# Reading a minibinder interface on an ESX-1 secretion-associated protein

The starting design is a 74-residue minibinder whose three helices lie against a mostly helical surface of its target, an ESX-1 secretion-associated protein from a Geodermatophilaceae bacterium.

Target sequence: MGAGDEVGVDTTAAERSGTETATLAERYAGISTSFQTEMSLLSDASCNEMPVASGALDYCADVVGQLTALQAHTSTLGASAVTAAADARRTDDEIGTGLASVYAA

Starting design: SEIKKMIRFADIEEKFIEFLSKAKGKSPKEKKKLLMKALNRPEKELLSDGDEMIEPEKSVLKSLKQFKKKIEKS

This is the structural model for those sequences.
Amino acid sequence: MGAGDEVGVDTTAAERSGTETATLAERYAGISTSFQTEMSLLSDASCNEMPVASGALDYCADVVGQLTALQAHTSTLGASAVTAAADARRTDDEIGTGLASVYAA
Amino acid sequence: SEIKKMIRFADIEEKFIEFLSKAKGKSPKEKKKLLMKALNRPEKELLSDGDEMIEPEKSVLKSLKQFKKKIEKS
Repeated sequence: MGAGDEVGVDTTAAERSGTETATLAERYAGISTSFQTEMSLLSDASCNEMPVASGALDYCADVVGQLTALQAHTSTLGASAVTAAADARRTDDEIGTGLASVYAA
Repeated sequence: SEIKKMIRFADIEEKFIEFLSKAKGKSPKEKKKLLMKALNRPEKELLSDGDEMIEPEKSVLKSLKQFKKKIEKS
């Protein structure tokens, strides 16, 4: 994976993928907030049907918990992708230096 | 692949929330009916992943089915 000066501003798919995963993590946070709001409203509106009211809160807790876990996992995947791209560049540079001008990387 | 599944999960949950938000101001009976319809769509989409379901999908599907049973018995 060679990166030149002319593509240094918008360089690797891994860095772009990391940005997309960070955006996804923010998306999960927004979904979690909206989900809590809607399920709370549903629960309040269902006070005469306790299975619906309690079920809405139970379902909300599970979904929010899973979204929180996904948010953390997405952030980790994004960070790992950036680190792997950096490591790949470093390895390519080391190989190029060791092989002299055969690979003008 | 994993990122695509995570994006799909976000899409599923956003559609559910969006559908429920449109039900505001409706009667309790209409809200219960709409809630069942709203839950059927994500249930179908989660099941379509089959054996390729990620763990959050499996957990949510289980909770979703439990919620549906409570609604049906209410």

Binder helix 1 runs across a largely hydrophobic strip that includes target L24, Y28, I31 and F35, with the charged R27 alongside. Helix 2 reaches target L42 and E49, while helix 3 covers the region around target Y59 and Q66.

All structures and binding effects here are computed, not measured, and may be mistaken. Each candidate mutates the baseline, meaning the best binder so far, and its mutations carry forward only if it becomes the new baseline.

## Helix 1 and the edges of the interface

Problem: What does the charge reversal D11K do in helix 1?

Solution: It is predicted to be harmless, with no gain, so the baseline stays. D11 forms a salt bridge with target R27, whereas lysine puts a like charge beside it. New contacts from binder F9 and E13 may offset the loss.

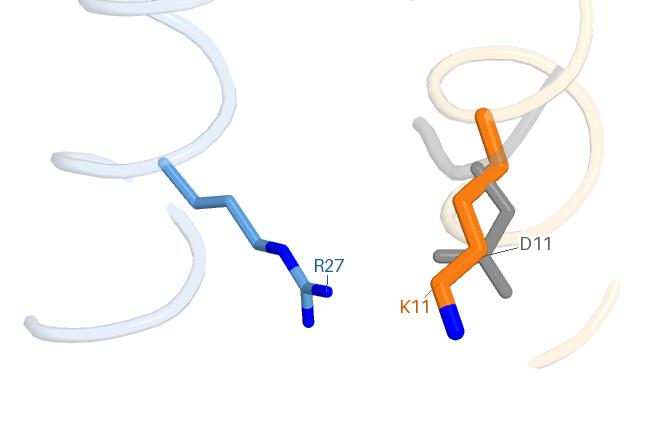
D11K beside target R27, with the old side chain gray, the new one orange and target residues blue. Throughout, dashed lines are the polar contacts of just the one model drawn; the text follows the consensus of the predictions, so the two can differ.

Problem: How does a candidate with I3V in helix 1 and L64Q in helix 3 fare?

Solution: Predicted affinity is much lower, and no reliable binding pose emerges. In the baseline, I3 rests on target L77 and L64 on target Y59. Shortening one and making the other polar could weaken both hydrophobic contacts, but their effects cannot be separated.

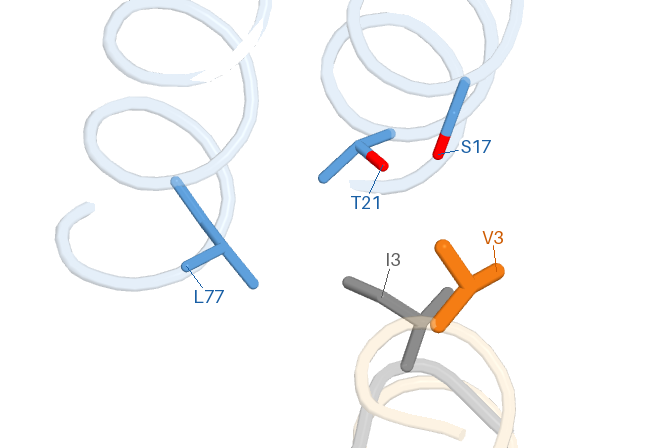
I3V with target S17, T21 and L77.

Problem: What happens with I3S alone?

Solution: This mutation is predicted to be very harmful. The binder can no longer be placed with confidence. Small, polar serine probably cannot replace isoleucine against target L77, suggesting that position 3 needs hydrophobic bulk.

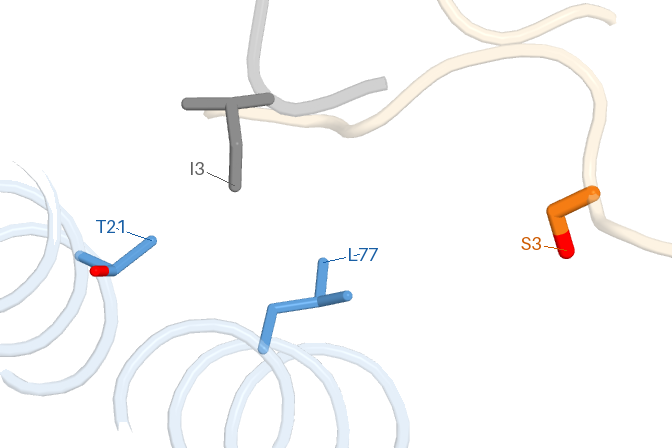
I3S overlaid on the baseline pose, near target T21 and L77.

Problem: What follows from K32N in helix 2 together with P56L in helix 3?

Solution: Predicted affinity is far lower, and the pose becomes uncertain. K32 normally forms a salt bridge with target E49, which neutral asparagine cannot do. P56 fits against target Q66 and L70, where leucine would present a different shape. Either mutation could be responsible.

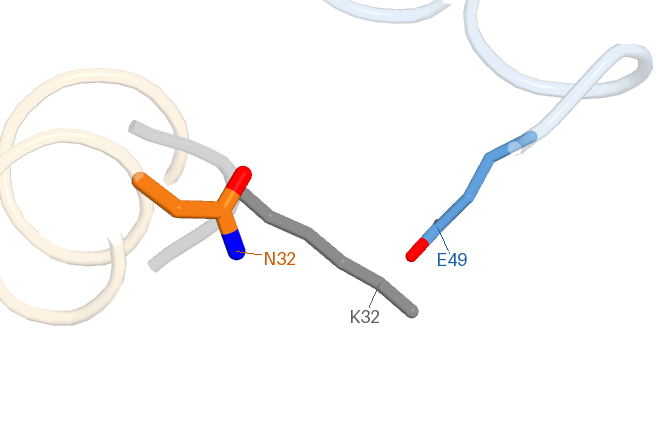
K32N overlaid on the baseline pose, beside target E49.

Problem: How do E2S in the N-terminal loop and L34I in helix 2 compare with the baseline?

Solution: Predicted affinity is about the same, and neither is kept. Serine gives up the hydrogen bond and packing that E2 makes with target H73, so these appear dispensable here. Binder position 34 has no lasting target contact with either side chain.

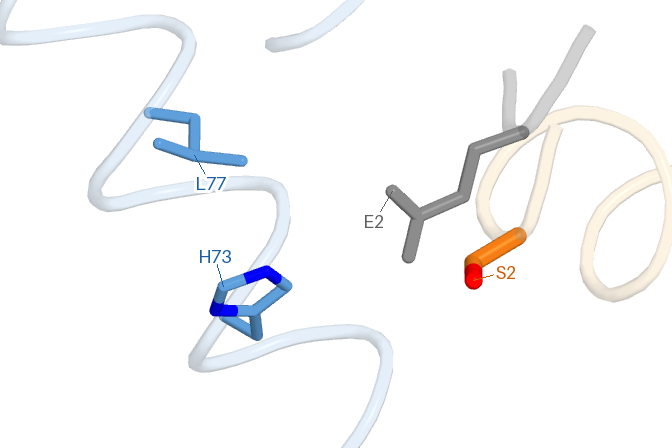
E2S with target H73 and L77.

Problem: What is the effect of two tryptophans, I17W in helix 1 and K32W in helix 2?

Solution: The pair is predicted to be strongly harmful, leaving no trustworthy pose. I17 nestles among target I31, S34 and F35, where tryptophan may be too large. K32W also removes the charge that pairs with target E49.

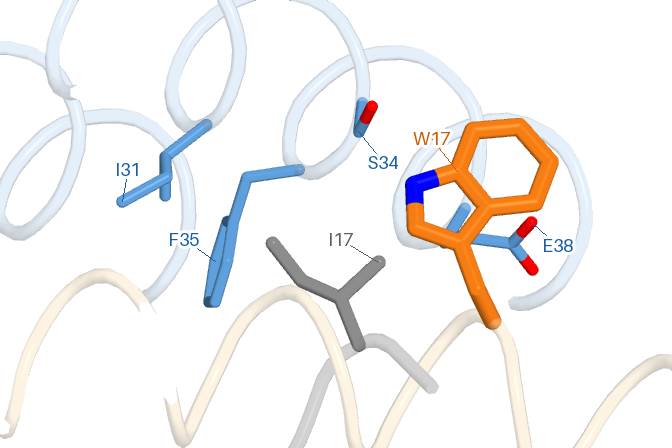
I17W overlaid on the baseline pose, with target I31, S34, F35 and E38.

## The faces of helices 1 and 3

Problem: What does M6L do in helix 1?

Solution: It is predicted to be helpful, and this candidate becomes the baseline. M6 lies against target Y28, L70, H73 and T74, while leucine retains only the backbone hydrogen bond to Y28. The contacts do not explain the gain, though leucine's lower flexibility might contribute.

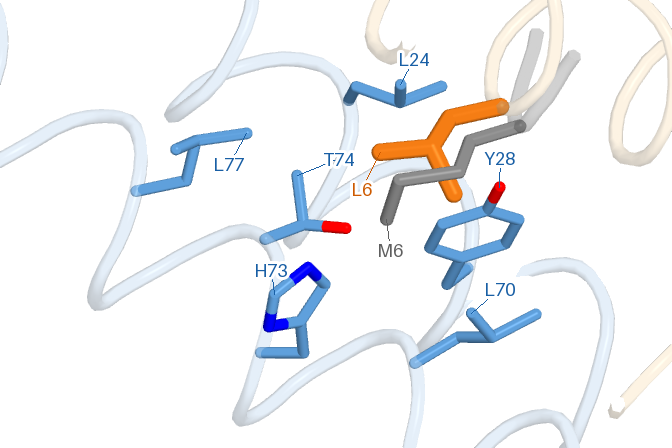
M6L among target L24, Y28, L70, H73, T74 and L77.

Problem: How does the binder respond to S21K in helix 1 with S59N in helix 3?

Solution: Predicted affinity is higher, so both mutations join the baseline. S21 only grazes target E38, whereas the longer, positive lysine lies against it. N59 keeps serine's hydrogen bond and packing with target Q66, and binder F67 gains contact with target M39. This candidate alone cannot show which mutation matters.

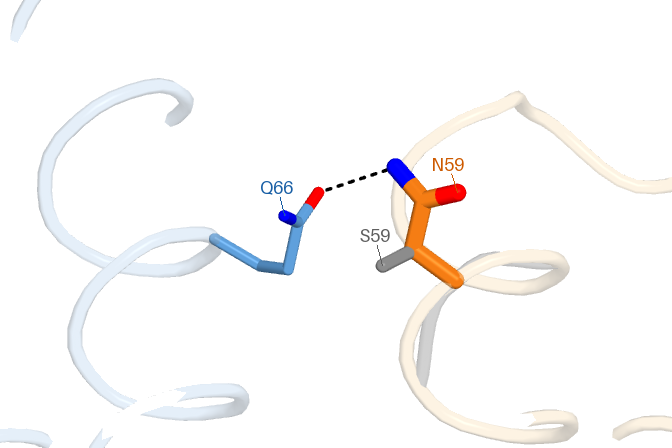
S59N beside target Q66.

Problem: What comes of pairing L20N in helix 1 with L64G in helix 3?

Solution: Predicted affinity is much lower. L20 only brushes target E38 and M39, while asparagine hydrogen-bonds to E38. Glycine, however, loses most of the packing of L64 against target Y59 and may loosen its helix. The pose shifts, and helix 1 loses contacts with target T21, L24 and R27. The new hydrogen bonds apparently cannot compensate.

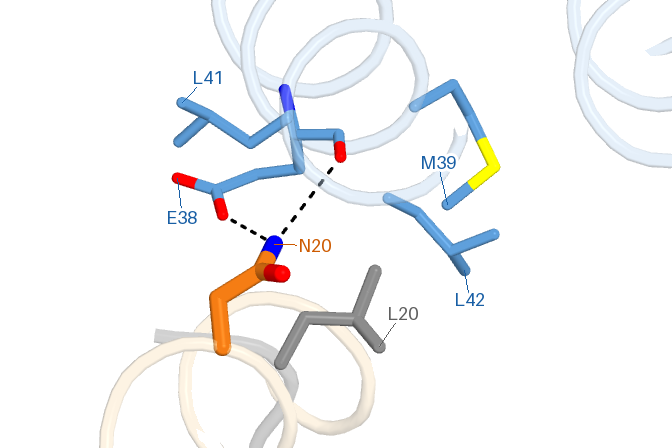
L20N with target E38, M39, L41 and L42.

Problem: What if K21S restores the serine in helix 1?

Solution: The reversal is predicted to be harmless, and the baseline keeps K21. Contact with target E38 becomes marginal again at no clear cost. This points to N59 as the source of the earlier gain, perhaps because its amide suits target Q66.

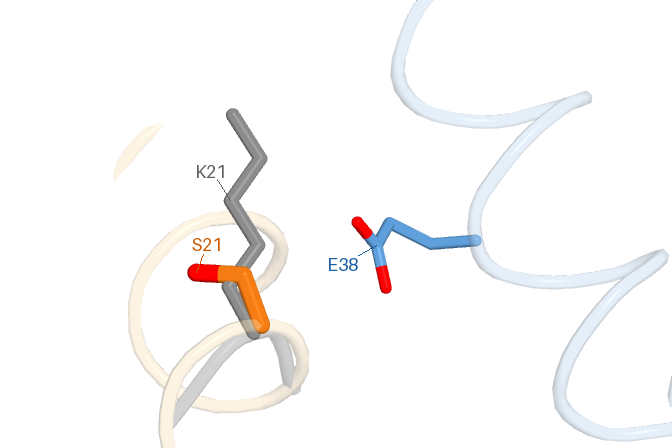
K21S beside target E38.

## Helix 1 along the hydrophobic strip

Problem: How does the aromatic mutation I3F fare?

Solution: Predicted affinity is essentially unchanged, so I3 stays. Isoleucine touches target T21 and L77, while phenylalanine lies against target E20, T21 and L24. Taken with I3S, this suggests that hydrophobic bulk matters more here than exact shape.

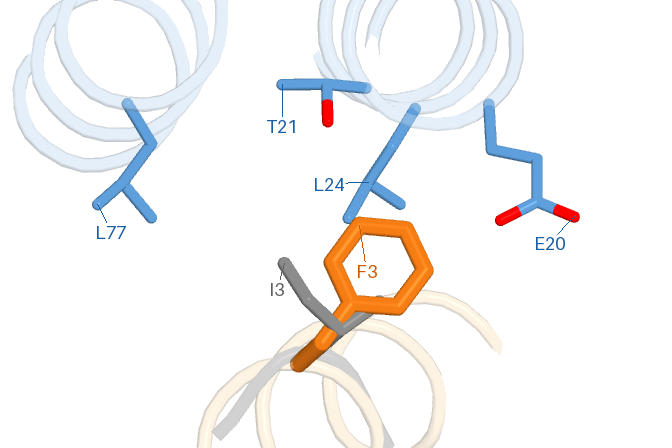
I3F with target E20, T21, L24 and L77.

Problem: What do A10E and F16V do together in helix 1?

Solution: They are predicted to be very harmful. A10 sits against target R27 and Y28. Glutamate adds contact with target I31 and a salt bridge to R27, but binder D11 and E14 lose their own bridges to that arginine. Meanwhile, F16 spans target F35, M39 and Y59, and valine reaches only F35. Both acid crowding and lost packing are plausible causes.

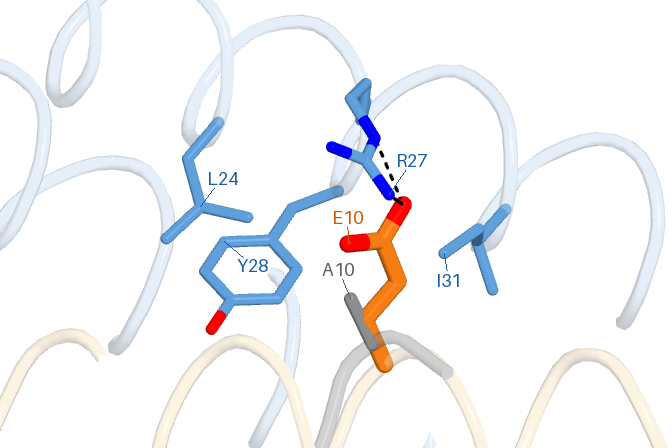
A10E with target L24, R27, Y28 and I31.

Problem: What is the result of E2H in the N-terminal loop plus E14V in helix 1?

Solution: Predicted affinity is lower. Histidine drops the hydrogen bond to target H73, and valine keeps contact with target I31 but loses the packing and salt bridge with target R27. Since losing the H73 contact is tolerated in the E2S candidate, E14V is the likelier cause, though it is not isolated.

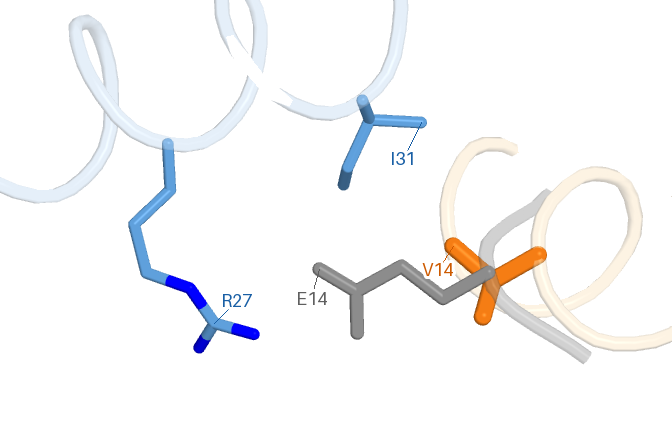
E14V with target R27 and I31.

Problem: What happens when I17V trims a helix 1 side chain by one carbon?

Solution: The mutation is predicted to be harmless but is not adopted. Valine still meets target S34 and F35 while losing target I31, so a slightly smaller hydrophobic residue seems sufficient.

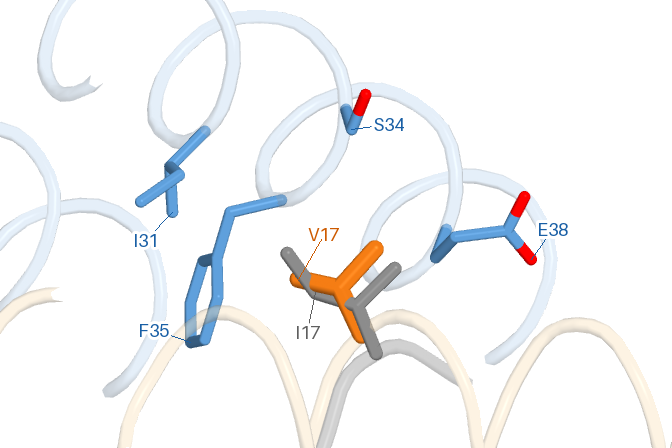
I17V with target I31, S34, F35 and E38.

Problem: How does A10D behave on its own?

Solution: Predicted affinity is far lower. Aspartate trades alanine's packing against target R27 for a salt bridge and presses against target Y28 and I31, while binder I17 loses contact with I31. Partly burying a charge in this hydrophobic spot probably costs more than the bridge returns.

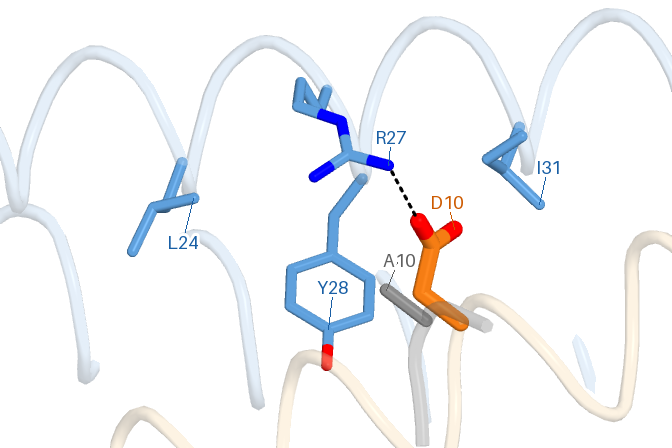
A10D with target L24, R27, Y28 and I31.

## Helices 2 and 3 and the arginine patch

Problem: What do P56T in helix 3 and S74Y at the C-terminus do?

Solution: Together they are predicted to be harmful. Threonine keeps proline's contacts with target Q66 and L70. Tyrosine keeps serine's contact with target P51, reaches target E49 and hydrogen-bonds to the backbone of target N48. These contacts leave the decline unexplained.

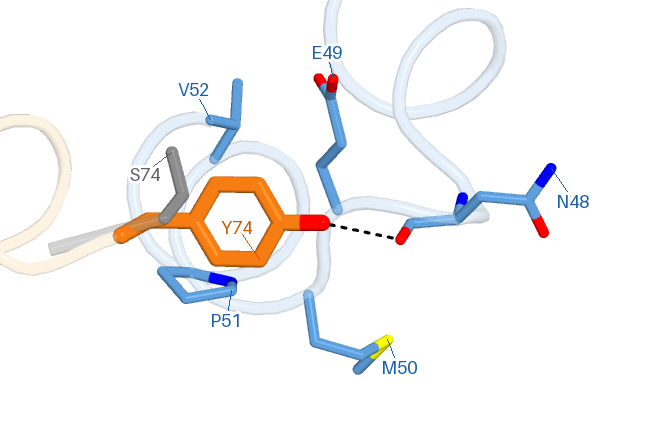
S74Y with target N48, E49, M50, P51 and V52.

Problem: How does K21S fare when combined with P42K in helix 2?

Solution: Predicted affinity is higher, and both mutations enter the baseline. P42 has no stable target contact, whereas lysine hydrogen-bonds to target Y59. Replacing proline may also steady the helix. S21 again only skims target E38, and binder L6 and F9 gain packing against target Y28. Because K21S alone is neutral, P42K probably supplies the gain.

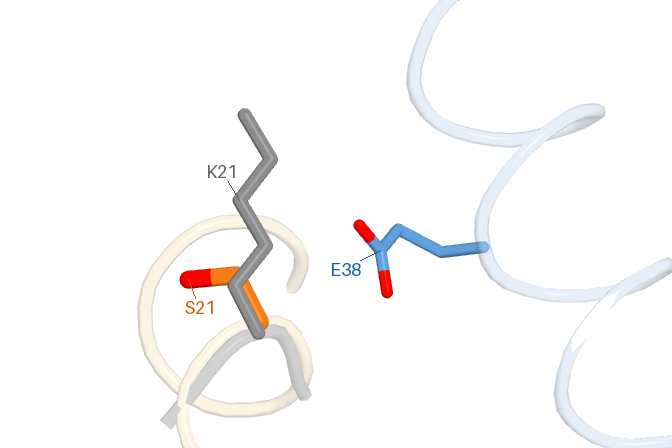
K21S next to target E38.

Problem: What is the effect of A10Q with E14D in helix 1?

Solution: This candidate's predicted affinity is lower. Glutamine keeps alanine's contacts, adds target I31 and hydrogen-bonds to the backbone of target L24. The shorter D14 retains the salt bridge to target R27 but no longer packs against it. Crowding at position 10 or reduced reach at position 14 could explain the result.

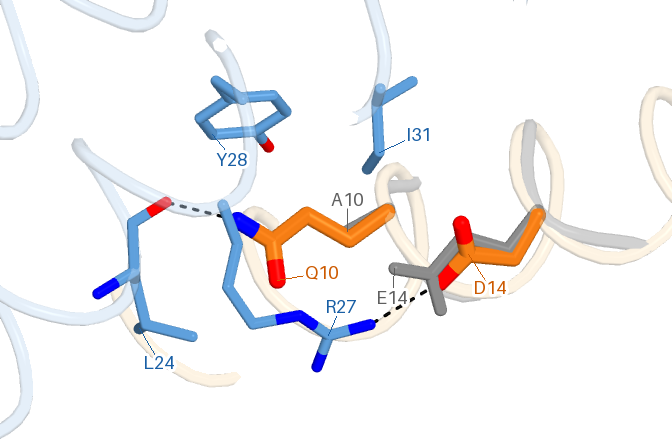
A10Q and E14D with target L24, R27, Y28 and I31.

## The whole interface

The best design carries M6L, P42K and S59N, with binder position 21 back to serine. Its predicted affinity is far higher than that of the starting design, and its interface is modelled with confidence.

Final design: SEIKKLIRFADIEEKFIEFLSKAKGKSPKEKKKLLMKALNRKEKELLSDGDEMIEPEKNVLKSLKQFKKKIEKS

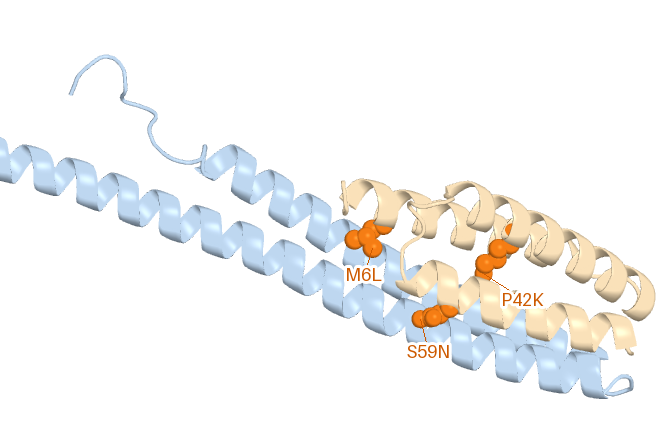
The final complex, with the target pale blue, the binder pale orange and side chains that differ from the start shown as orange spheres.

The predictions favor a hydrophobic face on binder helix 1: a sizeable nonpolar residue at position 3, leucine at 6 beside target Y28, small alanine at 10, and isoleucine or valine at 17. Around target Y59 and Q66, they favor the hydrogen-bonding side chains of lysine at 42 and asparagine at 59.

Evidence from paired mutations is less direct, but it supports keeping binder F16 and L64 against target Y59, glutamate at 14 for target R27, lysine at 32 for target E49, and proline at 56. Binder positions 2, 11, 21 and 34 appear more forgiving.

The predictions disfavor a small polar residue at position 3 and an acid at 10. Less certainly, they also disfavor added bulk at 10 or 17 and the loss of large hydrophobic side chains at 16 or 64. On this target, they favor polar contacts that leave the main hydrophobic packing in place.